# Mutating a minibinder against an M67 family metallopeptidase

The target was an M67 family metallopeptidase from Solirubrobacterales, or possibly one domain of it: MSRQLLDDIVEHARAEAPKECCGLIATRDGEVVSVHRARNAANSALKYVMDPMEQYKLQEAIDDAGLDLGAIYHSHTRSDPVPSQTDINLARLGDSDQPAFPGTLYLIVGVKSDEDDLRLWSIVGNDVQQVGLLVTE

The starting design was a helical minibinder of 89 residues: SSRRERRERAMRIVVFIHYNLDILLLEDLAKDDEEVQRKLAKFRKLLEAYNRGETTKQELLEGADELDKVSEGYGMEERFKAVKEILKS

Modelled complex:
Amino acid sequence: MSRQLLDDIVEHARAEAPKECCGLIATRDGEVVSVHRARNAANSALKYVMDPMEQYKLQEAIDDAGLDLGAIYHSHTRSDPVPSQTDINLARLGDSDQPAFPGTLYLIVGVKSDEDDLRLWSIVGNDVQQVGLLVTE
Amino acid sequence: SSRRERRERAMRIVVFIHYNLDILLLEDLAKDDEEVQRKLAKFRKLLEAYNRGETTKQELLEGADELDKVSEGYGMEERFKAVKEILKS
Repeated sequence: MSRQLLDDIVEHARAEAPKECCGLIATRDGEVVSVHRARNAANSALKYVMDPMEQYKLQEAIDDAGLDLGAIYHSHTRSDPVPSQTDINLARLGDSDQPAFPGTLYLIVGVKSDEDDLRLWSIVGNDVQQVGLLVTE
Repeated sequence: SSRRERRERAMRIVVFIHYNLDILLLEDLAKDDEEVQRKLAKFRKLLEAYNRGETTKQELLEGADELDKVSEGYGMEERFKAVKEILKS
């Protein structure tokens, strides 16, 4: 992921704090091509839930561009960028061990302090694995 | 696959994720209401069949309409409306 795209994601997260932000990351052959900010439709029960219509429209736009949904991102404003149980539940297809988005990774953007902490995760059922994040200049 | 088929797949995934979340929230909010639990169980089965491609978006939309009063009673009408708009698109 380029430094410019990483900085855009961090800017989004800090601009929305203390509210969590979210968006989609489009890739080609595993390389990040574009970042798509989305609205967090948070309510009293959910600190983070992407707006459904915007999620649908953005996924359509990524597909129409011939790109992959490489990652979904959201921020943690008061905790480390480690998937919560809610994050794990949202990554699976109901009560099954099947991922909701096969092959899609989860980028969590930690902004609880002045130093940014971005961690990339694979979430397949209950199998949560941190993945290396490559930043290029 | 065709653009139409890819759009239908994207719709199915987004609709499933959000309705599944809505069901979980309503099950918790209405945990002491057996009639609501029965309606949610029926809708969950319909949602799962839709996700497997075994029912249509129209059938799912009709099932969601049966939950309108439940969703309003628990303050979730905005979420159900948002997903219905996707199904109608």

All structures and outcomes described here were computed, and none was tested by experiment.

The site centred on a target helix that carried P52, M53, Q55 and Y56, followed by the acidic E60, D63 and D64. Beside it lay a largely nonpolar target surface, mostly loops, that included L46, L90, L93, G94 and F101. The binder laid its first helix across both regions, with support from its second and fourth helices. Each variant was made from, and compared with, the current lead, meaning the best design up to that point.

## R79K

For binding the target, R79K was predicted to be strongly detrimental. In the binder's fourth helix, arginine had only grazed target N43 and V49, and lysine grazed A41 instead. Binder L25 also lost its packing against target L46, but these modest changes hardly explained so large an effect.

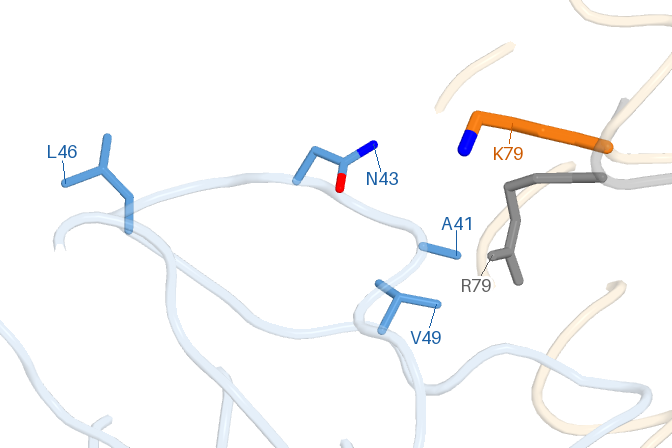
R79K with target A41, N43, L46 and V49, showing the old side chain in gray, the new one in orange and target residues in blue. The close-ups each come from a single predicted structure, whose polar contacts are dashed; only those that persist from model to model count as bonds in the text.

## R3L and N20A

With R3L and N20A, both in the first helix, the complex was expected to form less readily. Leucine rested against target D64 but could not keep arginine's salt bridge, while alanine gave up a faint contact with target G94. Binder R7 gained a bridge to D64, and binder R6 lost its own to target D63. Removing positive charge beside an acidic patch was a plausible cause, although the mutations were not separated.

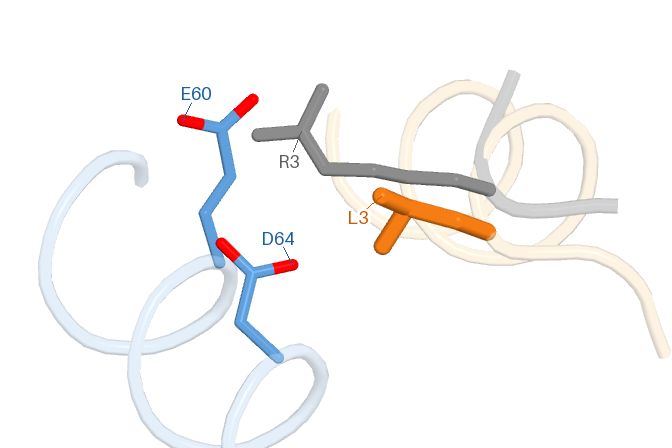
R3L beside target E60 and D64.

## F16Y and L21M

The F16Y and L21M pair seemed to hurt predicted binding. In the first helix, tyrosine kept phenylalanine's contact with target G94 but lost L93, while methionine kept target L90 and exchanged L46 for V49. Either the added hydroxyl or the more flexible methionine may have suited this leucine-rich surface less well.

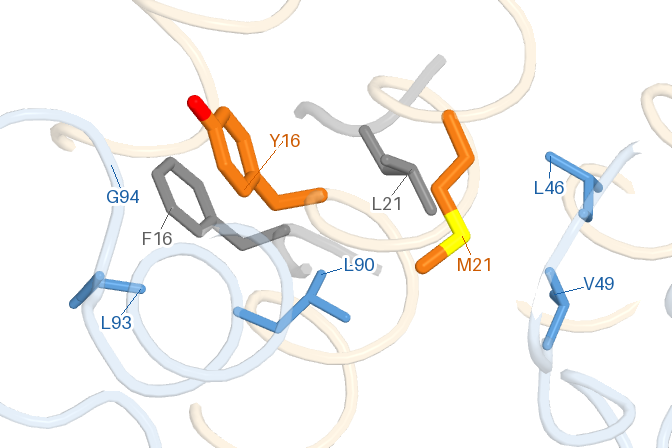
F16Y and L21M among target L46, V49, L90, L93 and G94.

## S89N

In terms of modelled binding, S89N was detrimental. The binder's last residue brushed target Y56 as serine, and both M53 and Y56 as asparagine. Such marginal contacts offered no clear explanation.

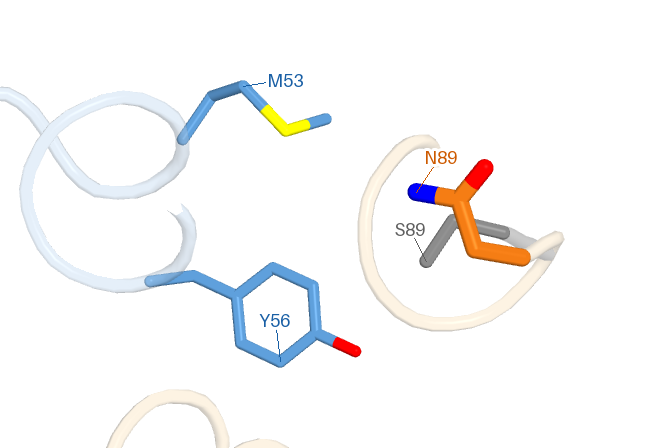
S89N near target M53 and Y56.

## H18Y

When the binder carried H18Y, its complex was predicted to form far less readily. This first-helix histidine had packed against target P52 and hydrogen-bonded to Q55, whereas the variant could not be placed reliably on the target. The larger tyrosine may have crowded the site and been unable to reproduce that hydrogen bond.

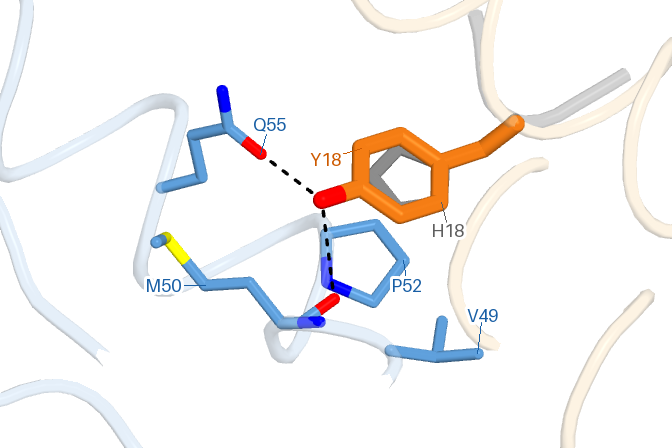
H18Y with target V49, M50, P52 and Q55.

## N20H and L24K

Together, N20H and L24K appeared to help computed binding, and the variant became the current lead. In the first helix, histidine settled against target G94, which asparagine had only skimmed. Lysine replaced a leucine that had no steady partner and formed a salt bridge with target D95, as did binder R44. Engaging this carboxylate probably contributed, but neither mutation could be credited alone.

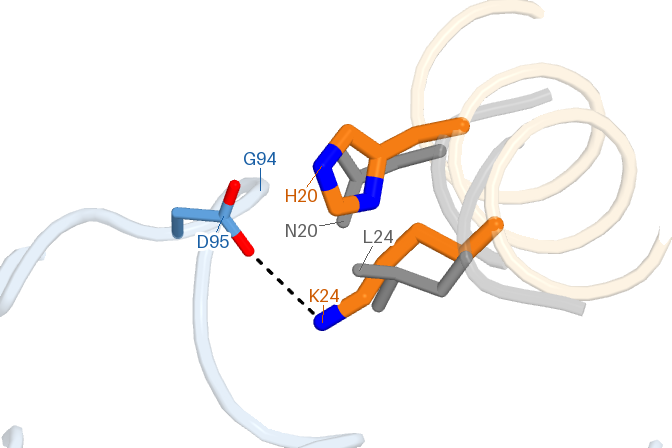
N20H and L24K beside target G94 and D95.

## F16L and I86R

As far as predicted binding went, F16L with I86R was severely detrimental. Binder F16 had covered target L93 and G94, and I86, in the fourth helix, had lain against target P52, M53 and Y56. No dependable arrangement emerged for the variant. A charge on that nonpolar patch, a smaller side chain at position 16, or both could have been responsible.

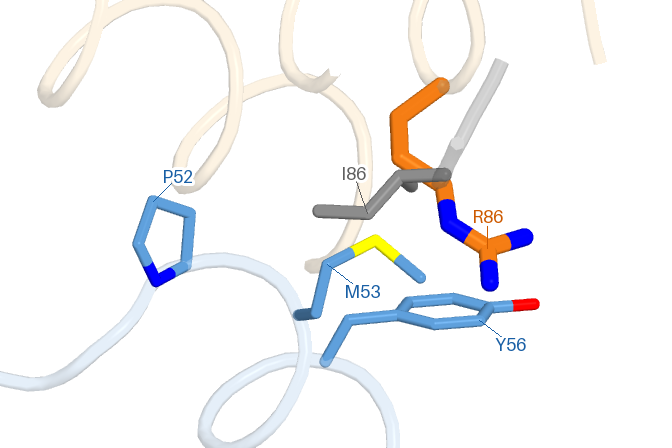
I86R with target P52, M53 and Y56.

## H18R and L21Q

After H18R and L21Q, the complex was expected to form much less readily, and its geometry became uncertain. The mutations replaced the histidine that met target P52 and Q55 and the leucine that met target L46 and L90. Both put more polar groups beside nonpolar side chains, so either might have disrupted the fit.

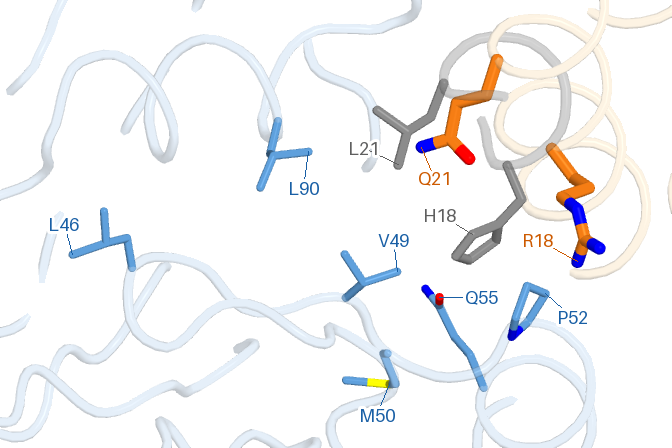
H18R and L21Q among target L46, V49, M50, P52, Q55 and L90.

## V14G

The V14G mutation seemed to hurt modelled binding badly. Valine had sat against target Y56 from the middle of the first helix, and without it the binder had no well-defined position. Glycine offers no side chain for packing and tends to destabilize helices, and both effects may have mattered.

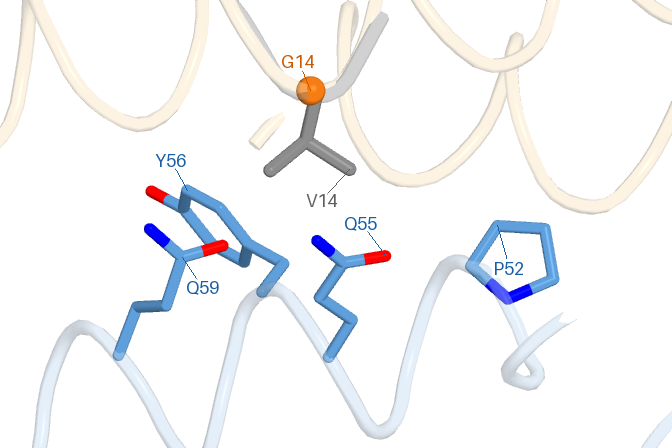
V14G facing target P52, Q55, Y56 and Q59.

## R3M

For predicted binding, R3M was detrimental. The salt bridge to target D64 dwindled to a glancing contact, and binder R6 lost its bridge to target D63, although binder A10 gained contact with target Y56. As with the variant containing R3L, this suggested that a neutral side chain served the acidic patch less well than arginine.

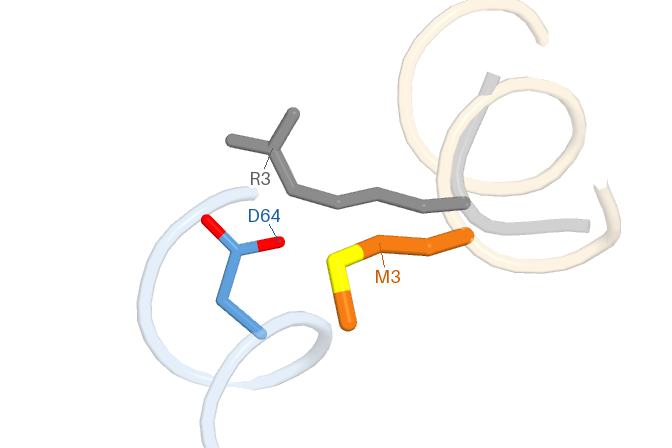
R3M beside target D64.

## H18R and A82S

With H18R and A82S, the complex was predicted to assemble far less readily. Binder H18 and the fourth-helix A82 had both touched target P52, with H18 also bonding to Q55, but the variant's contacts could not be assigned with confidence. The recurrence of H18R cast suspicion on it, without clearing the polar serine.

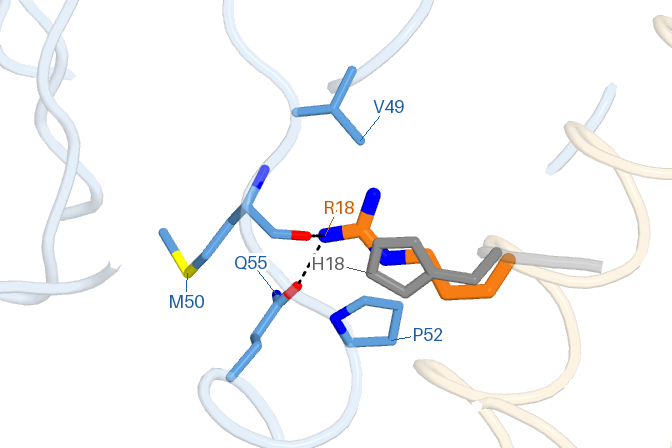
H18R with target V49, M50, P52 and Q55.

## I86V

The I86V mutation appeared to help predicted binding and was carried into the current lead. Valine, one carbon smaller, retained the contacts with target P52, M53 and Y56. Elsewhere, binder A10, V14 and L25 gained packing against target Y56, P52 and A45, respectively, while binder R6 lost its bridge to D63 and binder V83 left P52. The smaller residue may have let the helices settle differently in this particular sequence.

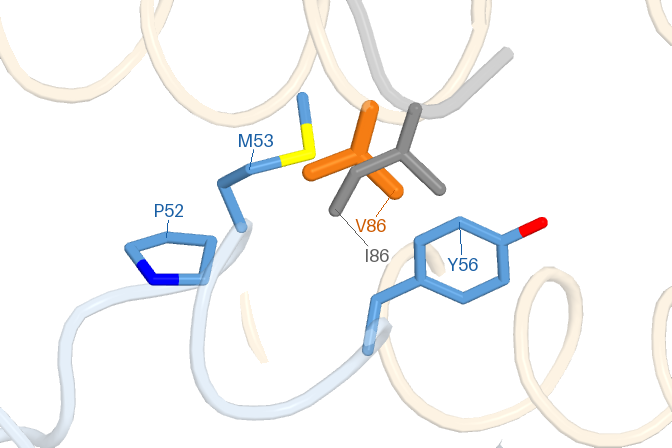
I86V against target P52, M53 and Y56.

## H18R and V86I

Where computed binding was concerned, H18R with V86I was strongly detrimental. Binder H18 had engaged target P52 and Q55, and V86 the patch around M53, but the variant gave no trustworthy complex. Because V86I merely restored the previous lead's isoleucine, this sequence differed from that lead only by H18R, which pointed to arginine as the main cause.

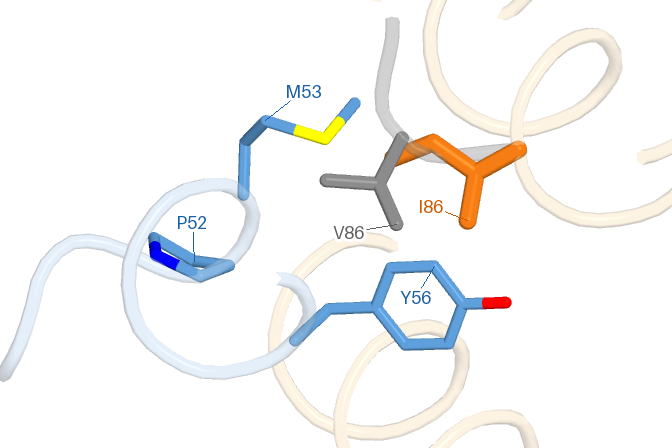
V86I with target P52, M53 and Y56.

## R7H

With R7H, the complex was expected to form about as readily, and the current lead was retained. The first-helix arginine had packed against target Y56 and E60, hydrogen-bonding to the former and forming a salt bridge with the latter. Histidine instead packed against and hydrogen-bonded to target E60 and D64, apparently an even exchange.

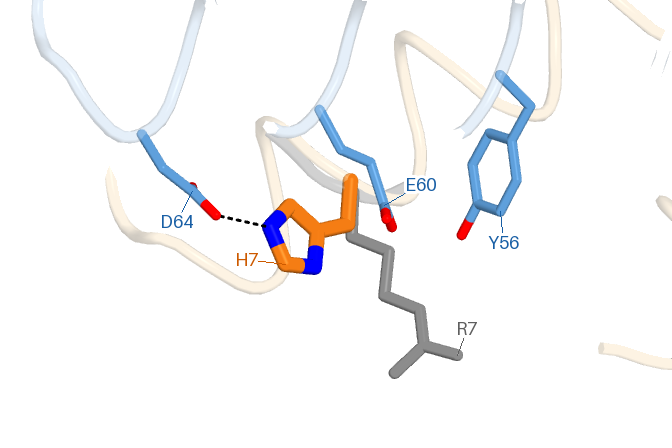
R7H among target Y56, E60 and D64.

## A10I and N51L

The combination of A10I and N51L seemed to help modelled binding, and both entered the current lead. In the first helix, isoleucine extended alanine's contact with target Y56 to Q59 and D63. In the second, leucine reached target L93, where asparagine had made no steady contact in the preceding lead. Binder R6 regained its bridge to D63, while binder V14 and A82 lost contact with target P52. Added nonpolar packing probably outweighed these losses, though each mutation's share remained unknown.

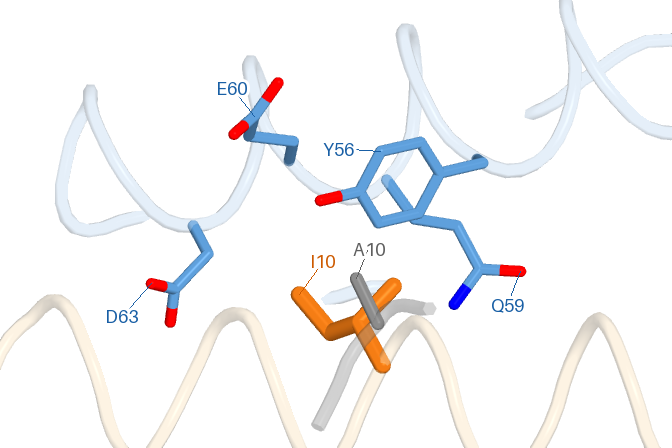
A10I facing target Y56, Q59, E60 and D63.

## K24Q

For binding the target, K24Q was predicted to be neutral, and it was not kept. A hydrogen bond from glutamine replaced lysine's salt bridge to target D95, suggesting that an uncharged donor could serve this carboxylate about as well.

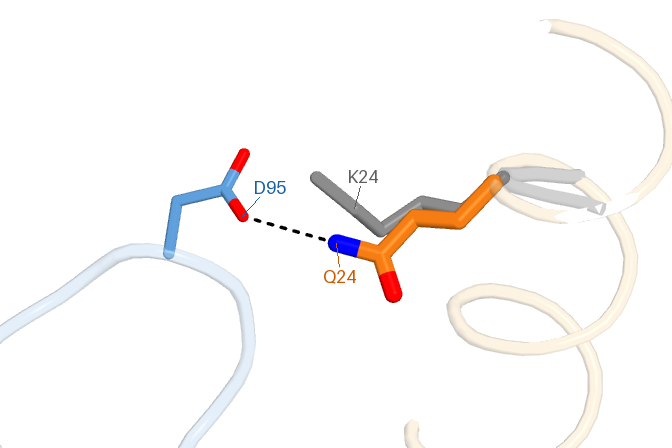
K24Q beside target D95.

## R79K in a later background

When the current lead received R79K, the complex was expected to form about as readily, so arginine stayed. Lysine gave up fleeting contacts with target N43, V49 and P52, while binder L21 gained target V49 and binder L25 lost target A45. The large penalty in the starting design thus seemed to depend on context, for reasons the contacts did not reveal.

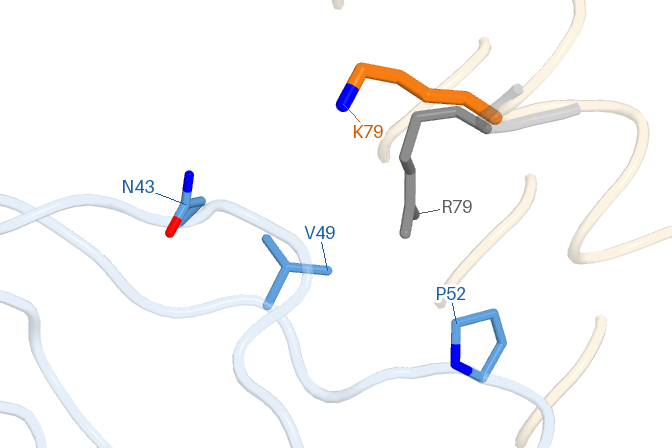
R79K near target N43, V49 and P52.

## V14F and H20E

The V14F and H20E pair appeared to hurt predicted binding greatly, leaving no reliable placement. Binder V14 had fitted against target Q55 and Y56, while H20 had rested on target G94 and hydrogen-bonded to D95. Phenylalanine may have been too bulky, and glutamate may have been repelled by D95, but the effects could not be separated.

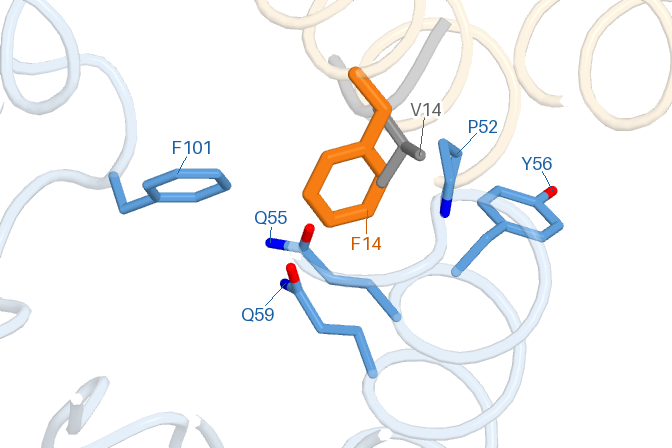
V14F among target P52, Q55, Y56, Q59 and F101.

## V86I

In terms of computed binding, V86I alone was neutral, and valine was retained. Isoleucine met the same target residues, P52, M53 and Y56, and binder A82 and V83 regained contact with P52. Valine's earlier advantage was therefore no longer evident once A10I and N51L were present.

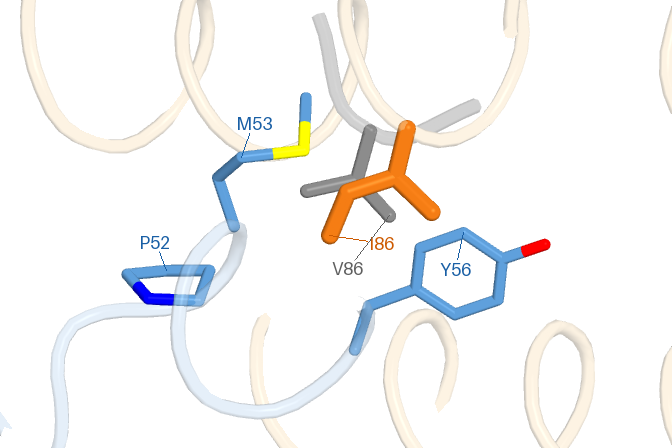
V86I against target P52, M53 and Y56.

## The design carrying A10I, N20H, L24K, N51L and I86V

The best design overall was predicted to bind far better than the start, through a confidently modelled interface. Its sequence was: SSRRERRERIMRIVVFIHYHLDIKLLEDLAKDDEEVQRKLAKFRKLLEAYLRGETTKQELLEGADELDKVSEGYGMEERFKAVKEVLKS

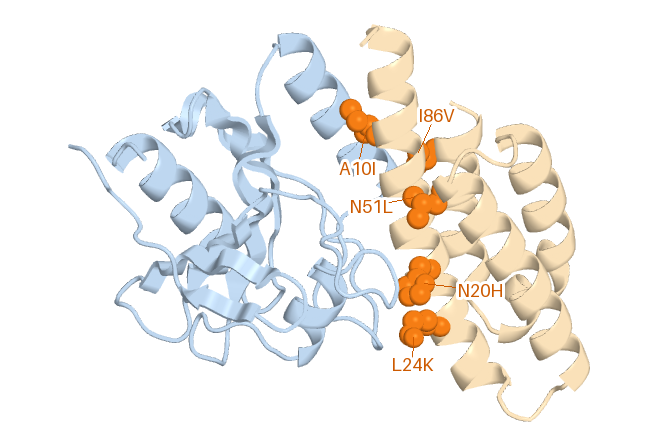
The whole final complex, with the target in pale blue, the binder in pale orange and the side chains that differ from the start as orange spheres.

The predictions favored a binder whose first helix presented a closely fitted nonpolar face. Binder I10, M11 and V14 gathered around target Y56, I13 and I17 met target F101, F16 covered target L93 and G94, and L21 joined target L46 and L90. Within this face, binder H18 hydrogen-bonded to target Q55, and every variant that replaced it fared far worse. From the other helices, binder L51 added packing against target L93, and valine or isoleucine at position 86 covered target P52, M53 and Y56.

At the edges, the predictions favored partners for the target's carboxylates. Arginines at binder positions 3 and 6 paired with target D64 and D63, and either arginine or histidine at position 7 served target E60. Histidine at binder position 20, with lysine or glutamine at 24, suited target D95.

The predictions argued against tyrosine or arginine at binder position 18, glycine at 14, a nonpolar residue at 3 and, for unclear reasons, asparagine at 89, while lysine at 79 brought no gain and was costly in one background. Less certainly, because they were tested only in pairs, they also disfavored a bulky ring at 14, an acid at 20, arginine at 86 and the replacements tried for F16 and L21.